Biochemist: The target is a DUF7693 domain-containing protein from Pseudomonas, and the binder is a nanobody.

Target: MKTLTTREVYQQLRDAAMGTRPLRRVGQTSQNGLQNVDIDGWLLTLEVIENSPNRCLHCLCPDGREGSFESWLRTDPVSLLSGWEDAQIERLLGEAAESDTELQGAGRL

Starting nanobody: QLQLVESGGGLVQAGGSMRLSCAASRNIEDFVAGWHRQAPGKQRELVAKILVERIVYADSVKGRFTISRDNTKNTVYLQMNSLKVEDTAVYYCAAKPPARTSYYWGQGTQVTVSS

Co-folded model of the target and the binder:
Amino acid sequence: MKTLTTREVYQQLRDAAMGTRPLRRVGQTSQNGLQNVDIDGWLLTLEVIENSPNRCLHCLCPDGREGSFESWLRTDPVSLLSGWEDAQIERLLGEAAESDTELQGAGRL
Amino acid sequence: QLQLVESGGGLVQAGGSMRLSCAASRNIEDFVAGWHRQAPGKQRELVAKILVERIVYADSVKGRFTISRDNTKNTVYLQMNSLKVEDTAVYYCAAKPPARTSYYWGQGTQVTVSS
Repeated sequence: MKTLTTREVYQQLRDAAMGTRPLRRVGQTSQNGLQNVDIDGWLLTLEVIENSPNRCLHCLCPDGREGSFESWLRTDPVSLLSGWEDAQIERLLGEAAESDTELQGAGRL
Repeated sequence: QLQLVESGGGLVQAGGSMRLSCAASRNIEDFVAGWHRQAPGKQRELVAKILVERIVYADSVKGRFTISRDNTKNTVYLQMNSLKVEDTAVYYCAAKPPARTSYYWGQGTQVTVSS
């Protein structure tokens, strides 16, 4: 099976930033700052710092192909985001985190 | 530093069922985990993989096999139903951190489906 290219995965992030494909969080942000997101069936593992995307570590697309940070070498999909696209992704991640507040509030320590 | 140990393989008649288990030496909740198989004289092929709630099956097993996992036990399962002679292979558990390209592999467990 062929490995997903950086650009194939970037296009999902770009479309999400433009609002043409839906983005949702899948699960909670891990202690290591990993947040899985679904963009219209494409599952991305993002490294996030306070909802700001830092790196894209992995993507699994609907046809079963995947790409990993290691295979993308110096250029991961997040590195291709413009400043505006980056800001839109940060906003979308923040909105999704707000919708999860009721779950976190119940178990807050 | 990740060890994977498969169990549950053996002999089964065509049309039968079998469940494979893969015990991981640590938590692999965030890992890409899955099952691959290698029939004699063939290349190792994907059977099923799971990341979070997303599951991918090979076309040849879709509808007959089910991958699942129990993160509290660090265990990944493969339920195989409606087994065919073509399913005869060594089944390997595989897992990796999402950022890596290389999988950790178990030792493999033989599944033999007799007609």

How do they sit together?

Structural biologist: All the structures and binding outcomes here are computed, not measured. I number each chain sequentially, without an antibody scheme. In the nanobody's CDR2, L51 and R54 rest on target L43, V52 on target V26 and N36, and V56 on target L60 and G64. V32 of CDR1 meets target H58. CDR3 runs past target S68 to a helix containing E70, while binder K49, K96 and Y103 converge on target E66.

Biochemist: What does K49R do?

Structural biologist: The lysine forms a salt bridge with target E66 and a hydrogen bond to the backbone of target G64. The mutation is expected to hurt. Arginine keeps the charge but only grazes both partners, perhaps because its broader tip fits poorly, and nothing replaces the lost bonds. The starting design remains the running best.

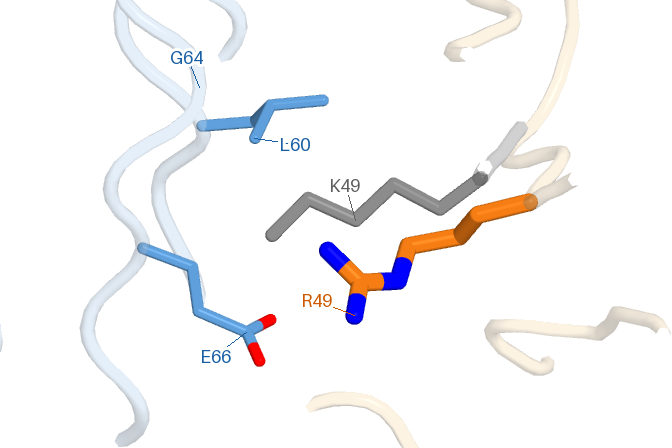
K49R is shown with the old side chain in gray, the new one in orange, and target L60, G64 and E66 in blue. Each close-up shows one of several predicted models, with close polar atoms joined by dashes; a bond that most other predictions lack is treated as absent in the text.

Biochemist: How about A99I/R100N/Y103R?

Structural biologist: A99 touches target L57 and pairs backbones with target E70, R100's backbone bonds to target S68, and Y103 bonds to target E66. This mutant is predicted to be very harmful and is dropped. It cannot be placed reliably on the target, so there are no contacts to explain why.

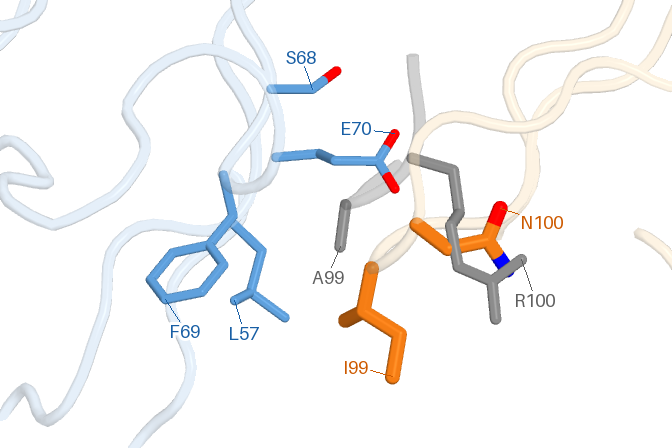
A99I and R100N are overlaid on the earlier design's pose, with target L57, S68, F69 and E70.

Biochemist: And E53D?

Structural biologist: The glutamate only brushes target V26. Shortening it is expected to help, making this the running best. Aspartate has equally little contact. Elsewhere, binder R100 gains a salt bridge to target E70 and binder V52 leaves target V26, but neither shift clearly explains the gain.

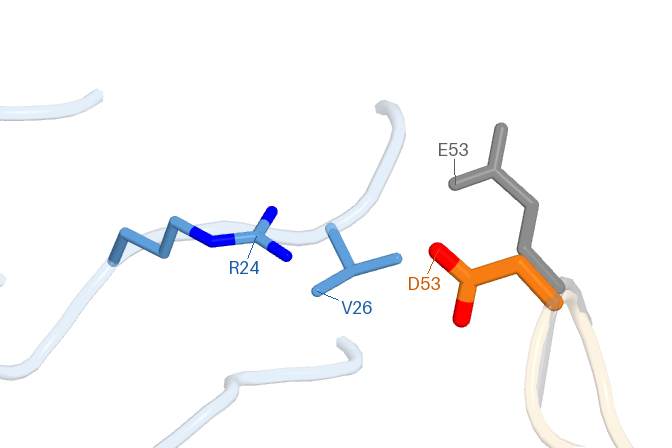
E53D is shown with target R24 and V26.

Biochemist: What happens with R100Y?

Structural biologist: The arginine has that salt bridge and its backbone bond to target S68. Tyrosine is predicted to be harmless, with no gain, so it is not adopted. The backbone bond survives and the bridge goes, suggesting the bridge contributes little.

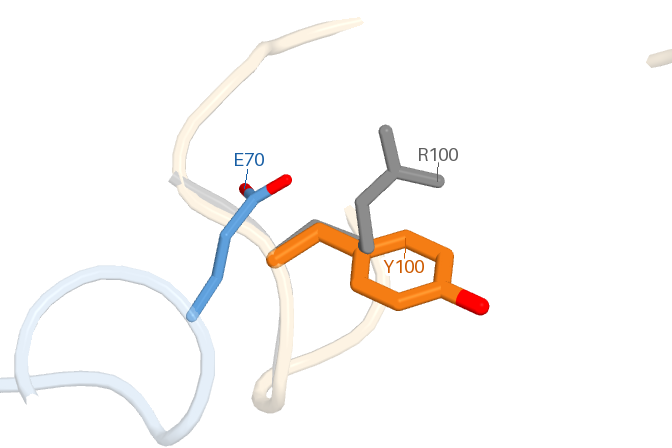
R100Y is shown with target E70.

Biochemist: What about S102M?

Structural biologist: The serine scarcely reaches target E70. The mutation is expected to make no real difference, and the running best stands. Methionine is just as peripheral, which probably leaves its greasy side chain nothing to bury against.

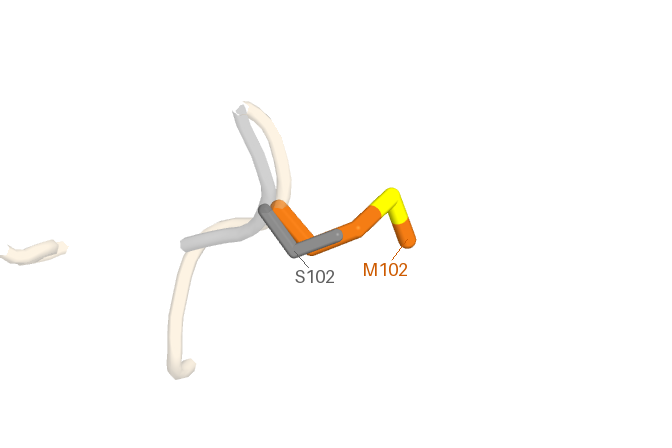
S102M is shown, with no target residue near enough to draw.

Biochemist: How does V32T/A99L/T101R fare?

Structural biologist: V32 lies against target H58 and A99 against target L57. T101 touches target E70 and S71, bonding to E70 through both backbone and hydroxyl. The combination is expected to hurt badly and is discarded. T32 hardly meets H58, L99 shifts to target F69 and E70, and R101 lacks the hydroxyl bond. Binder K96 and P98 also lose their bonds to target S68. Despite some new contacts, the larger residues may displace CDR3, though no single mutation can be blamed.

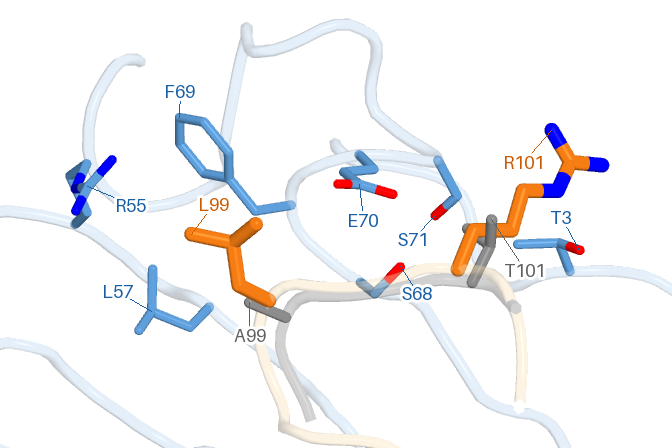
A99L and T101R are shown with target residues including L57, S68, F69, E70 and S71.

Biochemist: And K49N/L51R/T101L?

Structural biologist: K49 holds target G64 and E66, L51 covers target L43, and T101 bonds to target E70. Together the mutations are predicted to be harmless, though they are not carried forward. N49 gives up the lysine's bonds, L101 bonds only through its backbone, and binder R100 loses its salt bridge. However, R51 stays against L43 and adds hydrogen bonds to target N36 and T45, which may offset those losses.

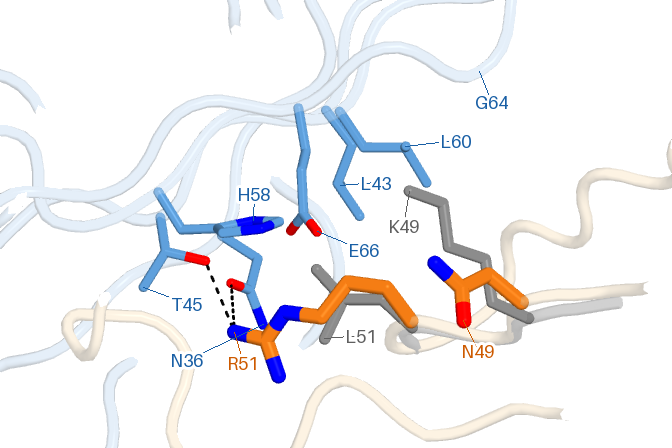
L51R and K49N are shown with target residues including N36, L43, T45, G64 and E66.

Biochemist: What comes of V52A/R54F/R100G?

Structural biologist: In the running best, V52 touches target N36 and L43. R54, though near the like-charged target R24, lies on L43, forms a salt bridge with target D38 and bonds to the backbone of target G41. R100 engages target S68 and E70. This mutant is predicted to be very harmful, so it is set aside. A52 nearly loses contact, F54 packs but makes no polar bonds, and G100 retains only the backbone bond. Weaker CDR2 contacts and a more flexible CDR3 could both contribute.

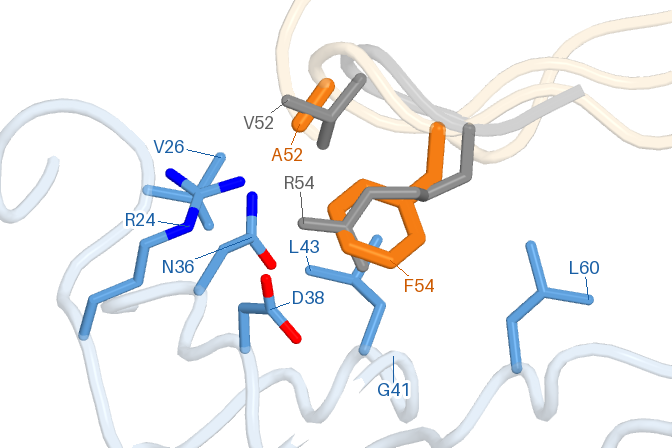
R54F and V52A are shown with target residues including N36, D38, G41 and L43.

Biochemist: What about P98V/R100K/S102Q?

Structural biologist: P98 rests on target H58, and both it and R100 bond to target S68 through their backbones. R100 also pairs with target E70, which S102 only skims. The set is predicted to be helpful and joins E53D in the running best. The contacts stay much the same, minus the salt bridge, so they do not explain the gain. Replacing proline might relax the loop, but that mutation is not isolated.

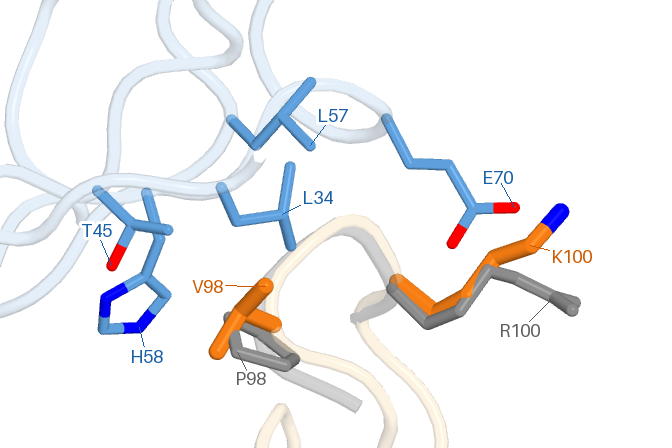
P98V and R100K are shown with target L34, T45, L57, H58 and E70.

Biochemist: And I55A?

Structural biologist: The isoleucine has no lasting contact with the target. Trimming it is expected to help, and the running best takes on I55A. Alanine makes no lasting contact either, so any effect is presumably indirect, perhaps through the shape of CDR2.

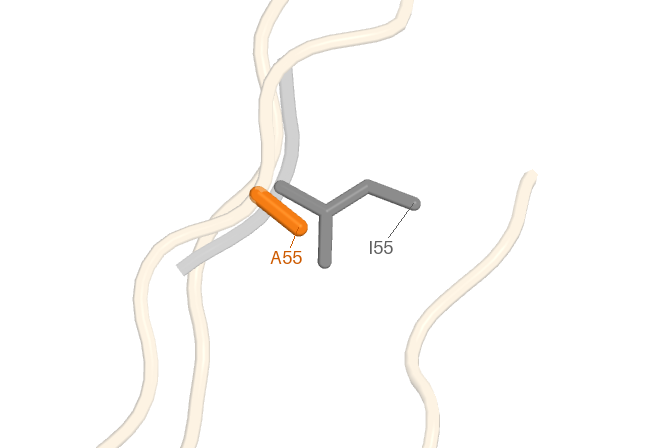
I55A is shown, with no target residue close enough to include.

Biochemist: How about L51G/D53I/R54Y?

Structural biologist: L51 now lies against target L43 and H58, D53 brushes target V26, and R54 touches L43 and pairs with target D38. These mutations are expected to hurt severely and are not kept. No dependable pose emerges. Removing the leucine side chain and the salt bridge together could undermine CDR2, but that is conjecture.

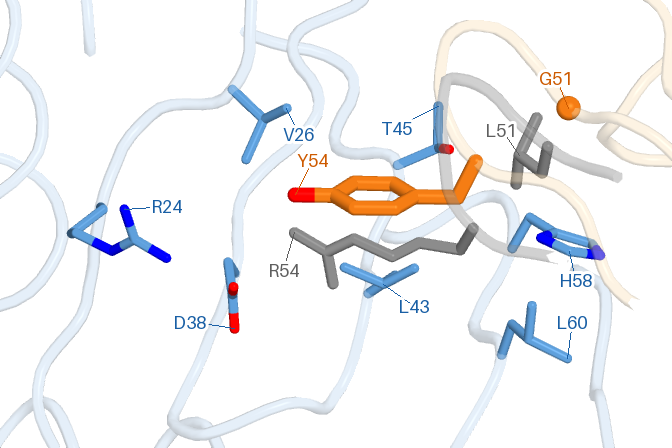
R54Y and L51G are shown with target residues including R24, D38, L43 and H58.

Biochemist: What does V98A/K100V/T101I do?

Structural biologist: V98 touches target H58, K100's backbone bonds to target S68, and T101 bonds to target E70. The mutant is predicted to be very harmful, leaving the running best unchanged. A98 still reaches H58, but V100 loses the S68 bond and I101 the hydroxyl bond, although binder Y103 gains a bond to target E66. The mutations may jointly pull the loop's backbone out of position.

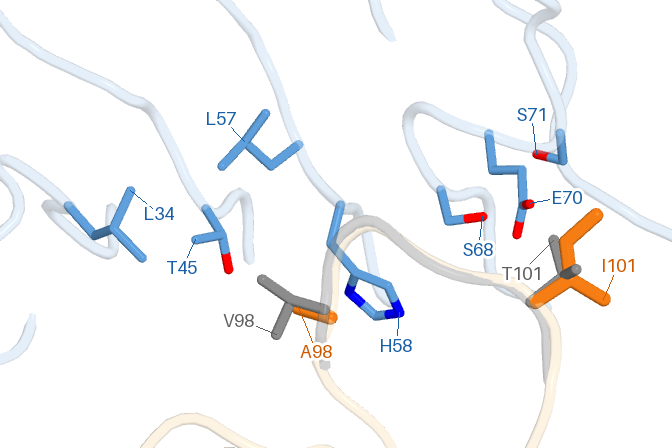
T101I and V98A are shown with target residues including H58, S68, E70 and S71.

Biochemist: And T101P alone?

Structural biologist: The threonine sits against target E70 and S71, with backbone and side-chain bonds to E70. Proline is expected to hurt greatly and is rejected. It makes only glancing contact, while binder A99 comes off target L57 and binder L51 off target H58. Proline lacks an amide hydrogen and restricts the backbone, which probably explains why it loses a bond that arginine, leucine and isoleucine all preserve.

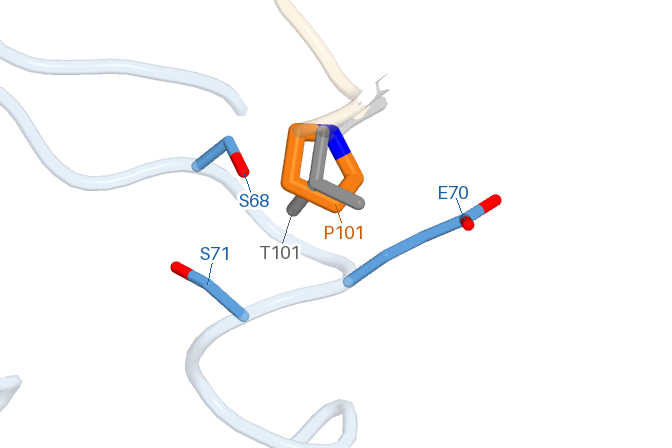
T101P is shown with target S68, E70 and S71.

Biochemist: What happens with K96N?

Structural biologist: The lysine forms a salt bridge with target E66. Replacing it is predicted to be harmful, so K96 stays. Asparagine, shorter and neutral, makes no stable contact. Binder K49 now packs against E66, but binder K100 loses its bond to target S68 and binder R54 its packing on target D38. The salt bridge likely helps seat the nanobody.

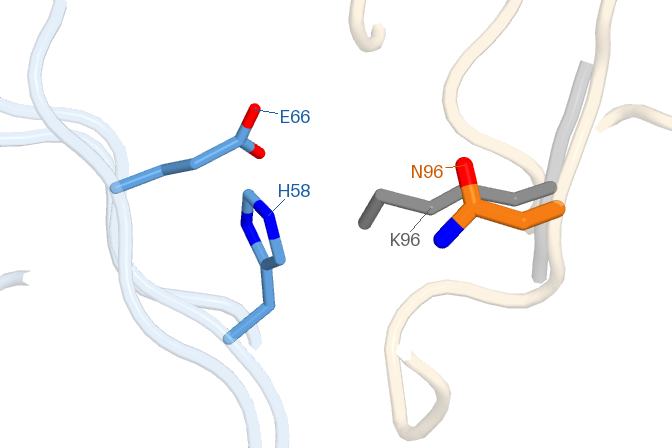
K96N is shown with target H58 and E66.

Biochemist: How about D30N?

Structural biologist: This CDR1 aspartate bonds to target S30 and touches target L34. The mutation is predicted to be harmless but brings no advantage, so D30 remains. Asparagine keeps L34 and bonds to target N36 instead, suggesting the charge is dispensable.

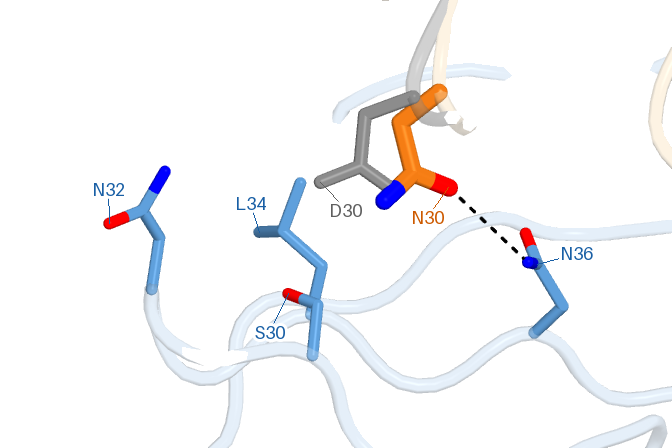
D30N is shown with target S30, N32, L34 and N36.

Biochemist: And V32Y/D53Y/R54K?

Structural biologist: V32 meets target H58, D53 skims target V26, and R54 engages target D38 and L43. The trio is expected to hurt a great deal and is dropped. Y32 adds bonds to target T45 and H58, and Y53 settles on target V26 and N36. But K54 loses D38, binder K49 loses its bond to target G64, and binder V52 leaves L43. The bulky rings may win their contacts at the expense of the surrounding fit, and the missing salt bridge may add to the cost.

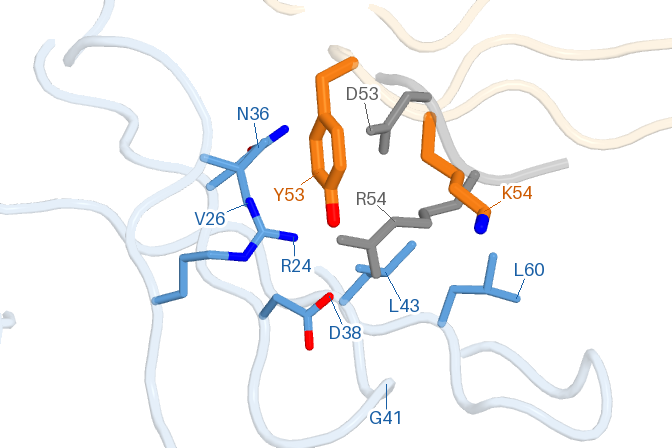
R54K and D53Y are shown with target residues including V26, N36, D38 and L43.

Biochemist: What about L51K?

Structural biologist: The leucine rests on target L43 and H58. Lysine is expected neither to help nor to hurt, and is not adopted. It keeps that packing, reaches target L60, and bonds to target T45, H58 and the L43 backbone. The cost of burying a charge may cancel those gains, as may the packing that binder D30 and R54 lose.

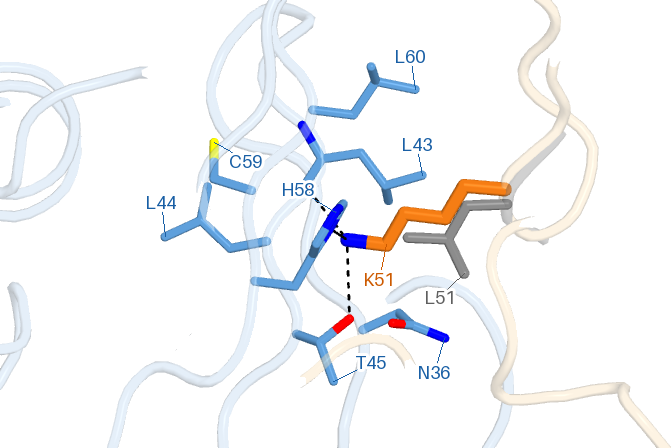
L51K is shown with target residues including L43, T45, H58 and L60.

Biochemist: Which design is best overall?

Structural biologist: The one carrying E53D/I55A/P98V/R100K/S102Q. It is predicted to bind far better than the start, with a confidently modelled interface.

Final nanobody: QLQLVESGGGLVQAGGSMRLSCAASRNIEDFVAGWHRQAPGKQRELVAKILVDRAVYADSVKGRFTISRDNTKNTVYLQMNSLKVEDTAVYYCAAKPVAKTQYYWGQGTQVTVSS

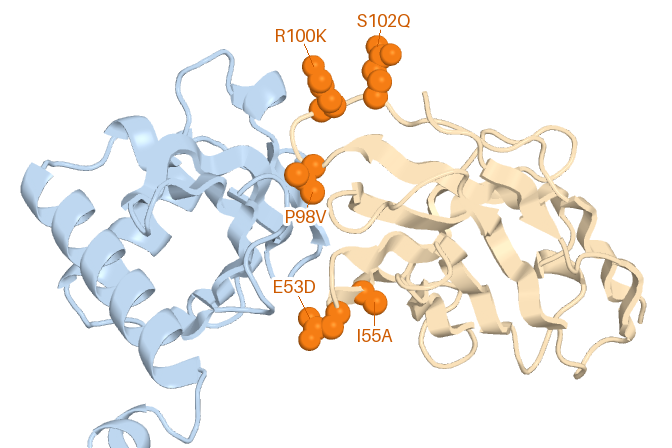
The final complex is shown with the target in pale blue, the binder in pale orange, and side chains that differ from the start as orange spheres.

Biochemist: So what does this target want from a binder?

Structural biologist: The predictions favor positive side chains facing its acidic residues: lysines at binder 49 and 96 for target E66, and probably arginine at 54 for target D38, although R54 only changes in combinations. K49 appears replaceable when other bonds compensate.

They also favor modest aliphatic residues at binder 32, 52, 56, 98 and 99, covering target L43, L57, H58 and L60. Binder 51 accepts leucine, lysine or arginine, all long enough to lie on L43. In CDR3, backbone bonds from 99 through 101 to target S68 and E70 seem central, with threonine at 101 adding a hydroxyl bond. At the margins, aspartate is preferred at binder 53 and alanine at 55, while 30, 100 and 102 tolerate some variety.

The predictions argue against proline at binder 101, asparagine at 96, arginine at 49, and combinations that strip CDR2's contacts or crowd the interface, even when they create new hydrogen bonds.